Designing a small helical binder for a recombinase domain

The target was a protein from Methanobrevibacter that contains a resolvase/invertase-type recombinase catalytic domain, and the sequence used may be just one domain of it. The site was a mostly helical surface, where hydrophobic side chains lay among charged ones.

The target sequence was: MSEFNKYARVSARLHQSEKEKLKKSGYTARHAIEYFNKIANNEVDLLCIEEYFLNKEIEDLKLDLIMKERQLDEIQKHKDEIYKGHLSELRVKSYQRIIGMYGNANESGNLKESFEDFVQGKYVQDSIIRDLSGLNCPLEEYMEGLFDYYNDVILVGRTS

The starting binder, a 63-residue miniprotein, was: GERNKKRLKELRKQFYEALREYKEFQRKKKRGEKIDEKEMEELLEKILVILLKIFVVLIDMRS

Backbone model:
């Protein structure tokens, strides 16, 4: 009975905004009485309460950091996917250019060699090396892909 | 921020000043000395208000 009246008197001395913040956070006049009794009996001090709130803030920041790190990882994955797609497009364009050089040589009636022999020539190799600087791939990988592309796309004449 | 830190320091000072006064009442009562029970009760209520205001500042600093 008198303890209830004490709670009411204490609550009435707070601004409405203060009461709302305490209620939202789950703190009551009973909590204040409990902490006061512990402080008065030298069981805790006010710094222990401040430490508790600071540790909660640290915990919240740690969770936010984890969420930010996940967001960054997703962005990096998406950037990698776009970059790989761009490099694939550039490589195919390079293949088409080299195959076009071969086709032009055939139309002039001067070419007597296979595509494999044609691309091993110095002129074509120099042209390929110039393309490689923008493709981020080794020459051996490029050449294997070029022959696969020519054989699968140009000679077979099928979409596979 | 800085405003909350200043307010907390002020409230902490008020809390310990009032606590010292309240403990003096307790010591007198324990010795059997006459004390003003109404004054002691009003001081307790003041201390509880101060402590709740400290909780509010700490909540504000957390957000």
């Amino acid at each position: 009975m008198s303890e209830f009246n004490k709670y009411a008197r204490v609550s009435a001395r707070l601004h409405q905004s203060e009461k709302e913040k305490l209620k939202k956070s789950g703190y009551t006049a009973r909590h204040a009485i409990e902490y006061f009794n512990k402080i008065a009996n030298n069981e805790v001090d006010l710094l222990c309460i401040e430490e508790y709130f600071l540790n909660k803030e640290i915990e919240d920041l740690k969770l936010d950091l984890i969420m930010k790190e996940r967001q960054l990882d997703e962005i990096q994955k998406h950037k990698d996917e776009i970059y790989k797609g761009h490099l694939s497009e550039l490589r195919v364009k390079s293949y088409q250019r080299i195959i076009g050089m071969y086709g032009n040589a055939n139309e002039s009636g001067n070419l007597k060699e296979s595509f494999e022999d044609f691309v091993q020539g110095k002129y074509v190799q120099d042209s390929i090396i110039r393309d490689l600087s923008g493709l981020n791939c080794p020459l051996e990988e490029y050449m294997e892909g070029l022959f696969d592309y020519y054989n699968d796309v140009i000679l077979v004449g099928r979409t596979s | 921020g800085e405003r909350n830190k200043k307010r907390l320091k002020e409230l902490r000072k008020q809390f310990y000043e009032a606590l010292r006064e309240y403990k003096e009442f307790q010591r007198k009562k324990k010795r059997g000395e006459k004390i003003d029970e109404k004054e002691m009760e009003e001081l307790l209520e003041k201390i509880l208000v101060i402590l709740l205001k400290i909780f509010v500042v700490l909540i504000d600093m957390r957000s």

All structures and outcomes here were computed, so take every effect on binding as a prediction. Each candidate was compared with the baseline, the best design up to that point.

At the outset, the binder's second helix lay across the target's Val10, Leu22, Ala32, Phe36 and Phe53, while its first helix reached Phe36, Leu46 and Glu50.

Following Lys46Glu in the binder's second helix, the modelled complex was about as stable as before. Lysine and glutamate alike only grazed the target's Arg13, which probably explains why reversing the charge mattered so little. The baseline stood.

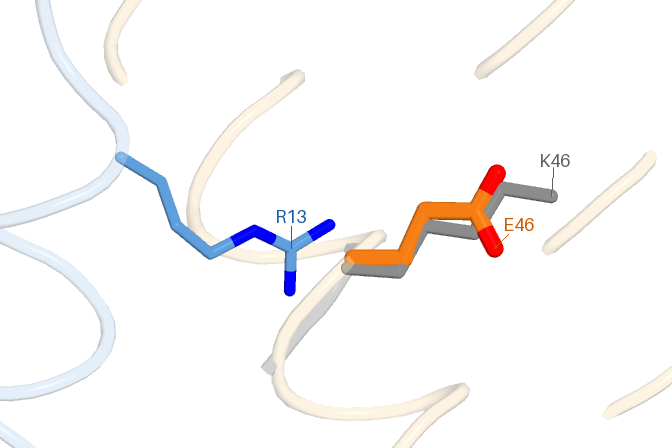
Lys46Glu beside the target's Arg13, with the old side chain in gray, the new one in orange and target residues in blue. Each close-up shows one of several predicted models, with close polar atoms joined by dashes; the text goes by what most predictions agree on, which may be fewer bonds.

When the binder took on Glu45Met, the predicted result was no real change in binding. Glutamate had formed a salt bridge with the target's Arg9 and touched Val10, whereas methionine lay against Lys6, Arg9 and Arg13. That packing, plus a new bridge from the binder's Glu42 to Arg13, may have offset the lost charge pairing. It was not kept.

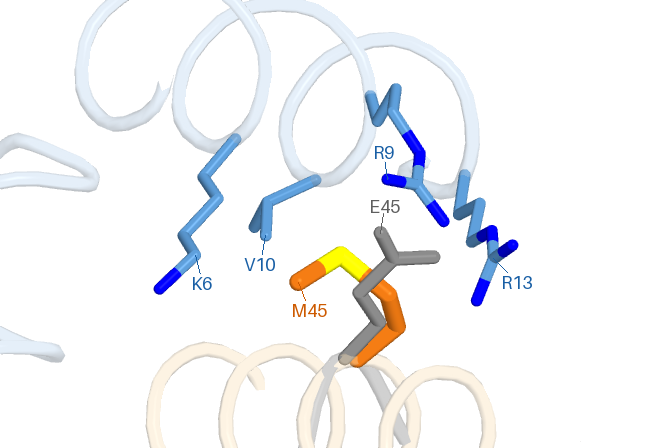
Glu45Met with the target's Lys6, Arg9, Val10 and Arg13.

For Glu41Asp, one helical turn back, the computed forecast was essentially unchanged binding. The shorter acid still formed salt bridges with the target's Lys6 and Arg9, so length seemed unimportant here. Glutamate stayed.

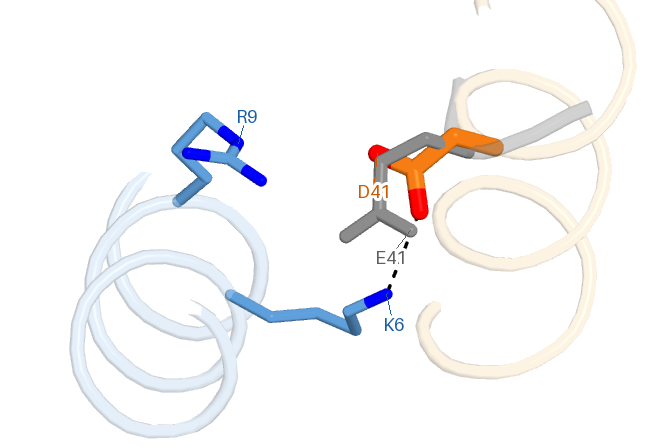
Glu41Asp with the target's Lys6 and Arg9.

Leu58Tyr, toward the end of the binder's second helix, left predicted binding much as it was. Tyrosine rested on the same target residues as leucine, Ile49, Glu50 and Phe53. The ring apparently fitted without adding anything, and leucine remained.

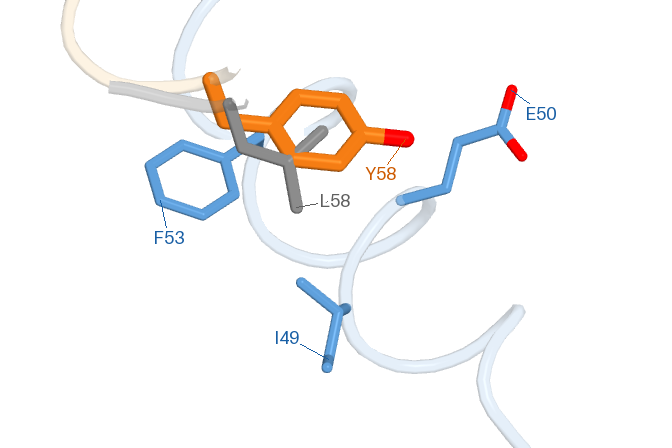
Leu58Tyr with the target's Ile49, Glu50 and Phe53.

If you made Leu51Ile, in the middle of that helix, predicted binding went up. Both isomers packed against the target's Ala32 and Phe36, so the local contacts did not explain the gain. Elsewhere, the binder's Tyr16 gained a hydrogen bond to the target's Asp45, and its Glu45 a salt bridge to Arg13. Branching nearer the backbone may have subtly reseated the helix. This became the baseline.

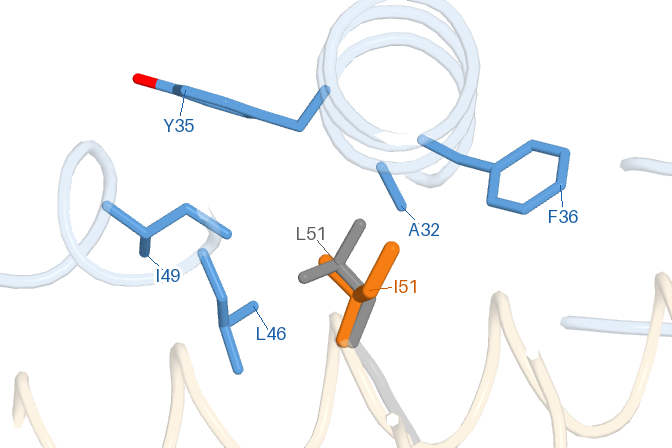
Leu51Ile with the target's Ala32, Tyr35, Phe36, Leu46 and Ile49.

The Leu58Trp variant lost predicted affinity. Tryptophan kept hold of the target's Phe53 but left Ile49 and Glu50 for Tyr52 and Lys56, and the binder's Arg12 and Phe15 came off the target's Leu46. Since tyrosine had been tolerated, the larger double ring probably exceeded the space available. It was dropped.

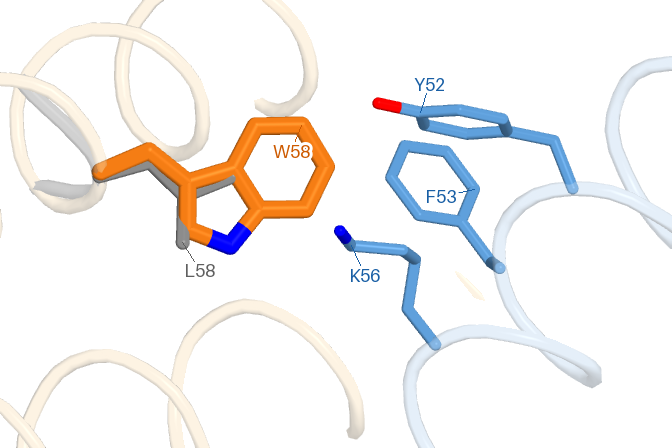
Leu58Trp with the target's Tyr52, Phe53 and Lys56, the old binder laid onto the new pose.

Following Leu48Ile, the modelled complex was more stable. In the baseline, this leucine touched the target's Val10, Ala32 and Ile33. Isoleucine kept those and reached Phe36, as leucine had in the starting design, and the binder's Phe15 also settled onto that ring. Snugger packing around Phe36 plausibly outweighed losses elsewhere, including the Tyr16 hydrogen bond. The baseline now carried both isoleucines.

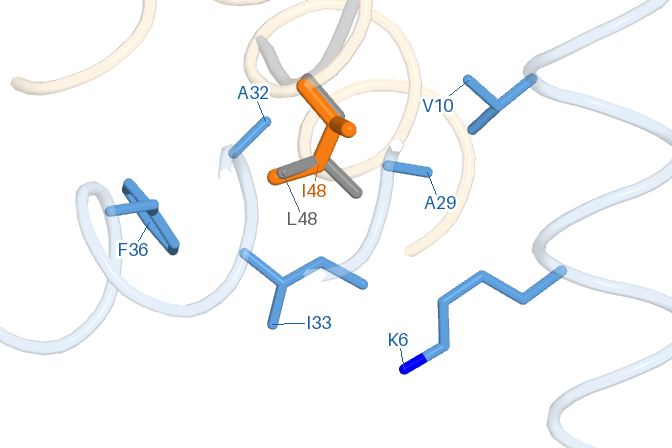
Leu48Ile with the target's Lys6, Val10, Ala29, Ala32, Ile33 and Phe36.

With Leu52Lys in the binder, the predicted result was a large loss of binding. Leucine had nestled among the target's Leu14, Leu22, Ala29 and Ala32. Lysine lost Ala32 and brought a charge into this nonpolar pocket with no salt bridge to compensate, so the cost of shedding its water was the likely problem. Leucine stayed.

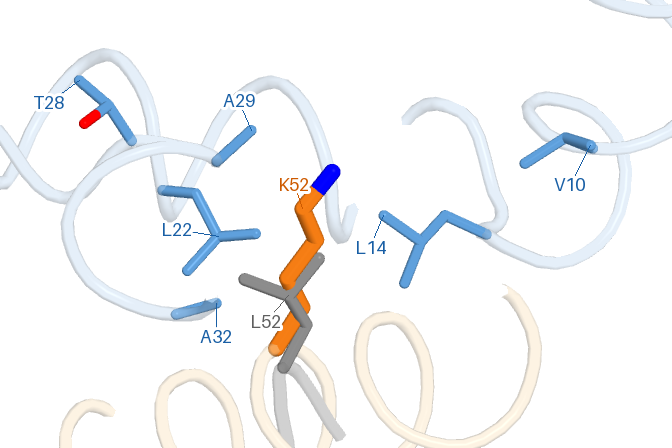
Leu52Lys with the target's Val10, Leu14, Leu22, Thr28, Ala29 and Ala32.

For Phe55Gln, the forecast was much weaker binding. The phenylalanine had been surrounded by the target's Leu22, Tyr27, His31, Ala32, Tyr35, Ile49 and Phe53. Glutamine held only Tyr27, the binder shifted, and its Arg12 lost the salt bridge to the target's Glu50. A smaller, polar side chain apparently could not replace this central anchor, and the candidate was discarded.

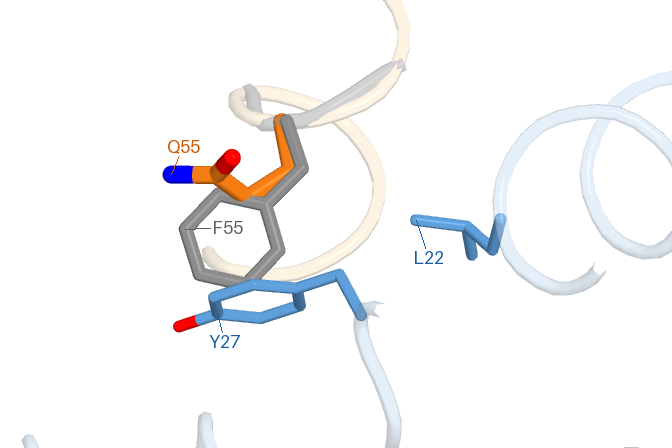
Phe55Gln with the target's Leu22 and Tyr27, the old binder laid onto the new pose.

Gln26Arg, Leu44Ala and Lys53Arg, made together across both binder helices, left predicted binding about level. Position 26, previously without a steady partner, hydrogen-bonded to the target's Asn41 and the backbone of Ala40. Alanine at 44 still touched the target's Phe36. Position 53 traded packing on the target's Leu14 and Glu18 for a salt bridge to Glu18 and a hydrogen bond to the Arg13 backbone. Meanwhile the binder's Phe15 and Leu19 left Phe36. Polar gains may have balanced packing losses, but the separate effects were unknown, and none was kept.

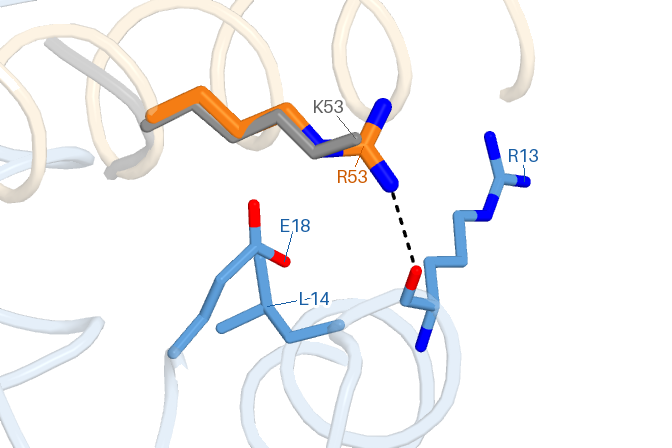
Lys53Arg with the target's Arg13, Leu14 and Glu18.

If you made Tyr22Phe in the first helix, predicted binding went down. Either ring packed on the target's Phe36, though the binder's neighbouring Lys23 lost touch with the target's Ala40. The missing hydroxyl had shown no hydrogen bond to the target, so the contacts left this loss largely unexplained. Tyrosine was retained.

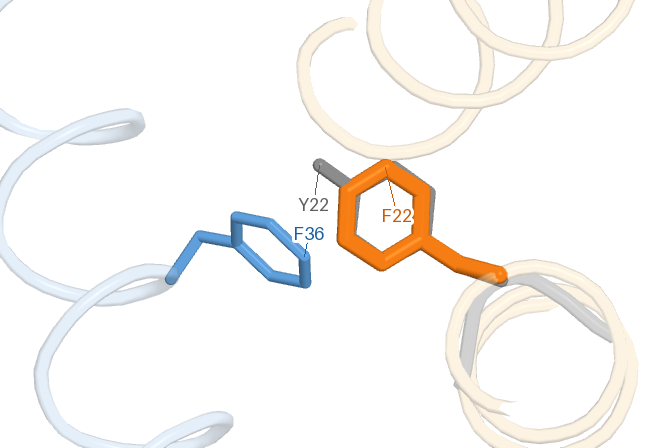
Tyr22Phe with the target's Phe36.

The Arg12Gln variant, earlier in the same helix, lost a great deal of predicted affinity. Glutamine still lay on the target's Leu46 but could not reproduce arginine's salt bridge to Glu50, and the binder's Leu8 also lost contact with that glutamate. The charge pair probably helped pin the first helix down, and arginine stayed.

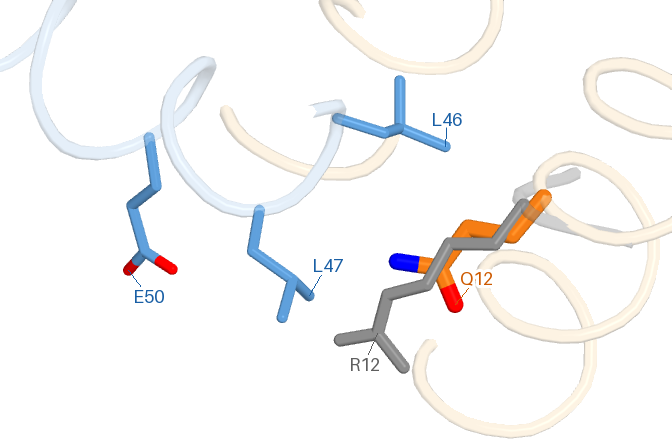
Arg12Gln with the target's Leu46, Leu47 and Glu50.

Following Tyr22Leu, the modelled complex was less stable. Leucine still met the target's Phe36, but the binder's Phe15 and Leu19 slipped off it, and Lys23 again left Ala40. Since phenylalanine had also fallen short, hydrophobicity alone seemed insufficient, and the whole tyrosine may have helped position its neighbours. The baseline held.

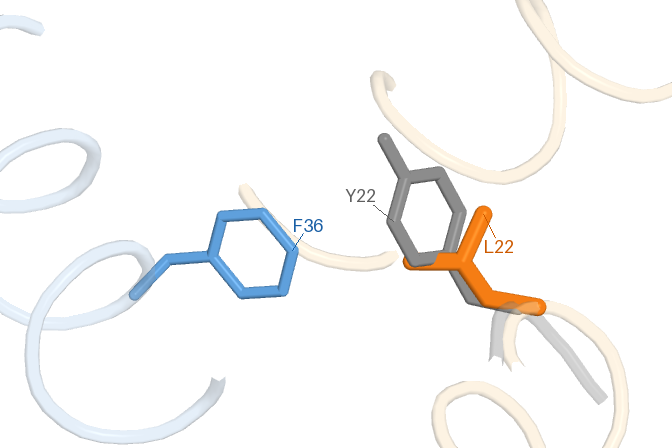
Tyr22Leu with the target's Phe36.

When the binder took on Tyr16Arg, Ile47Leu and Arg62Gln together, the predicted result was improved binding. In the first helix, position 16 swapped packing on the target's Leu46 for a salt bridge with Asp45. In the second, position 47 stayed on the target's Phe36. Position 62 gave up a salt bridge to the target's Asp60, kept touching Glu57 and hydrogen-bonded to the Phe53 backbone. The binder's Ile51 also reached the target's Tyr35 and Ile49. No single replacement could be credited, and all three entered the baseline.

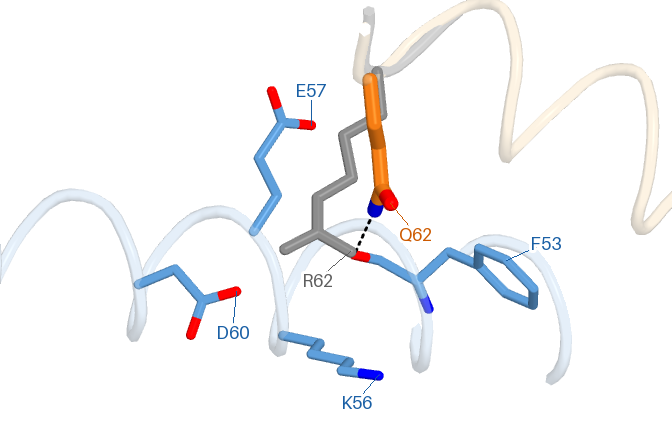
Arg62Gln with the target's Phe53, Lys56, Glu57 and Asp60.

For Lys6Arg, near the binder's amino terminus, the forecast was about the same binding. Neither side chain made lasting contact with the target, so exchanging one positive residue for another presumably had little to act on. Lysine stayed.

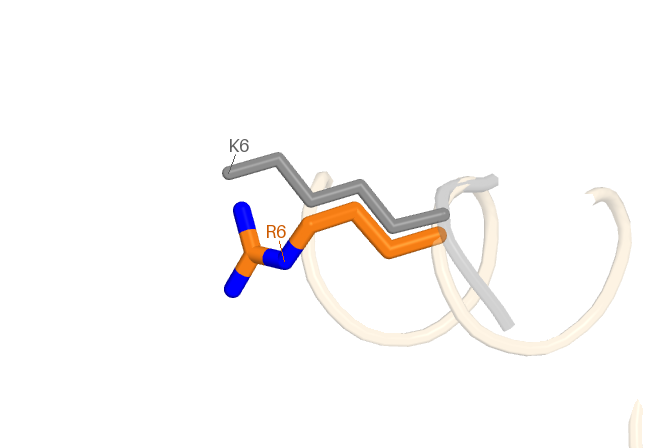
Lys6Arg, with no target residue near enough to be drawn.

Glu41Arg, back in the binder's second helix, left predicted binding roughly where it was. By then the glutamate no longer formed its early salt bridges and simply touched the target's Met1. Arginine lay against the target's Arg9, despite their like charges. With aspartate also tolerated earlier, this position appeared to contribute little, and the replacement was not adopted.

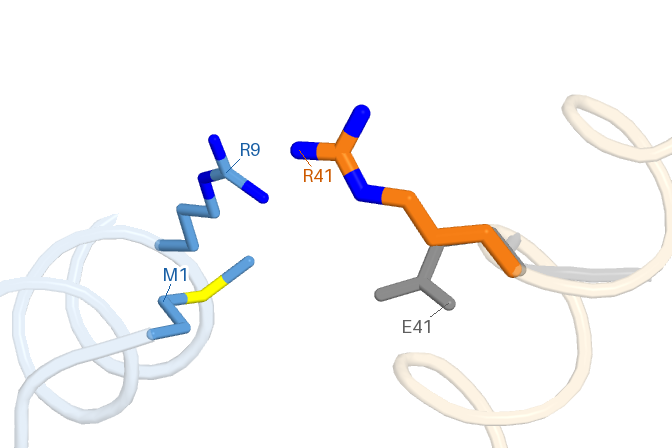
Glu41Arg with the target's Met1 and Arg9.

The best design overall therefore carried Tyr16Arg, Ile47Leu, Leu48Ile, Leu51Ile and Arg62Gln. It was predicted to bind far better than the starting binder, with a confidently modelled interface.

Its sequence was: GERNKKRLKELRKQFREALREYKEFQRKKKRGEKIDEKEMEELLEKLIVIILKIFVVLIDMQS

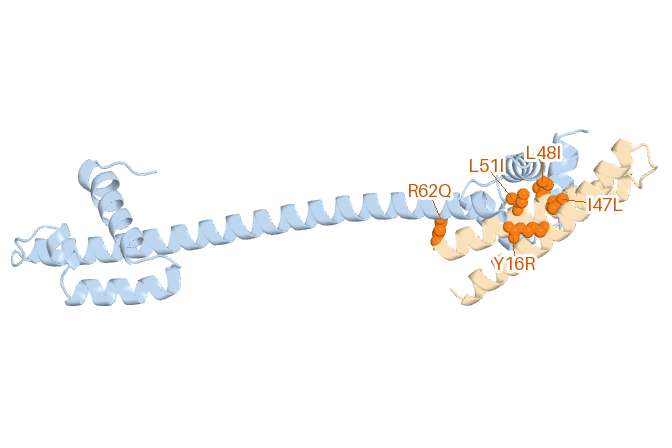
The final complex, with the target in pale blue, the binder in pale orange and the side chains that differ from the start as orange spheres.

So what did this target want? The predictions favored a hydrophobic face on the binder's second helix: isoleucines at 48 and 51 against the target's Ala32 and Phe36, leucine at 52 in the pocket by Leu14 and Leu22, and phenylalanine at 55 reaching from Leu22 to Phe53. On the first helix, they favored arginine at 12, paired with the target's Glu50, and tyrosine at 22 against Phe36. Arg16, Leu47 and Gln62 were supported only as a set, while binder positions 6, 41, 45 and 46 tolerated the replacements tried. The things to avoid, by these predictions, were a charge at 52, a smaller polar side chain at 55, losing the positive charge at 12, phenylalanine or leucine at 22, and the bulk of tryptophan at 58.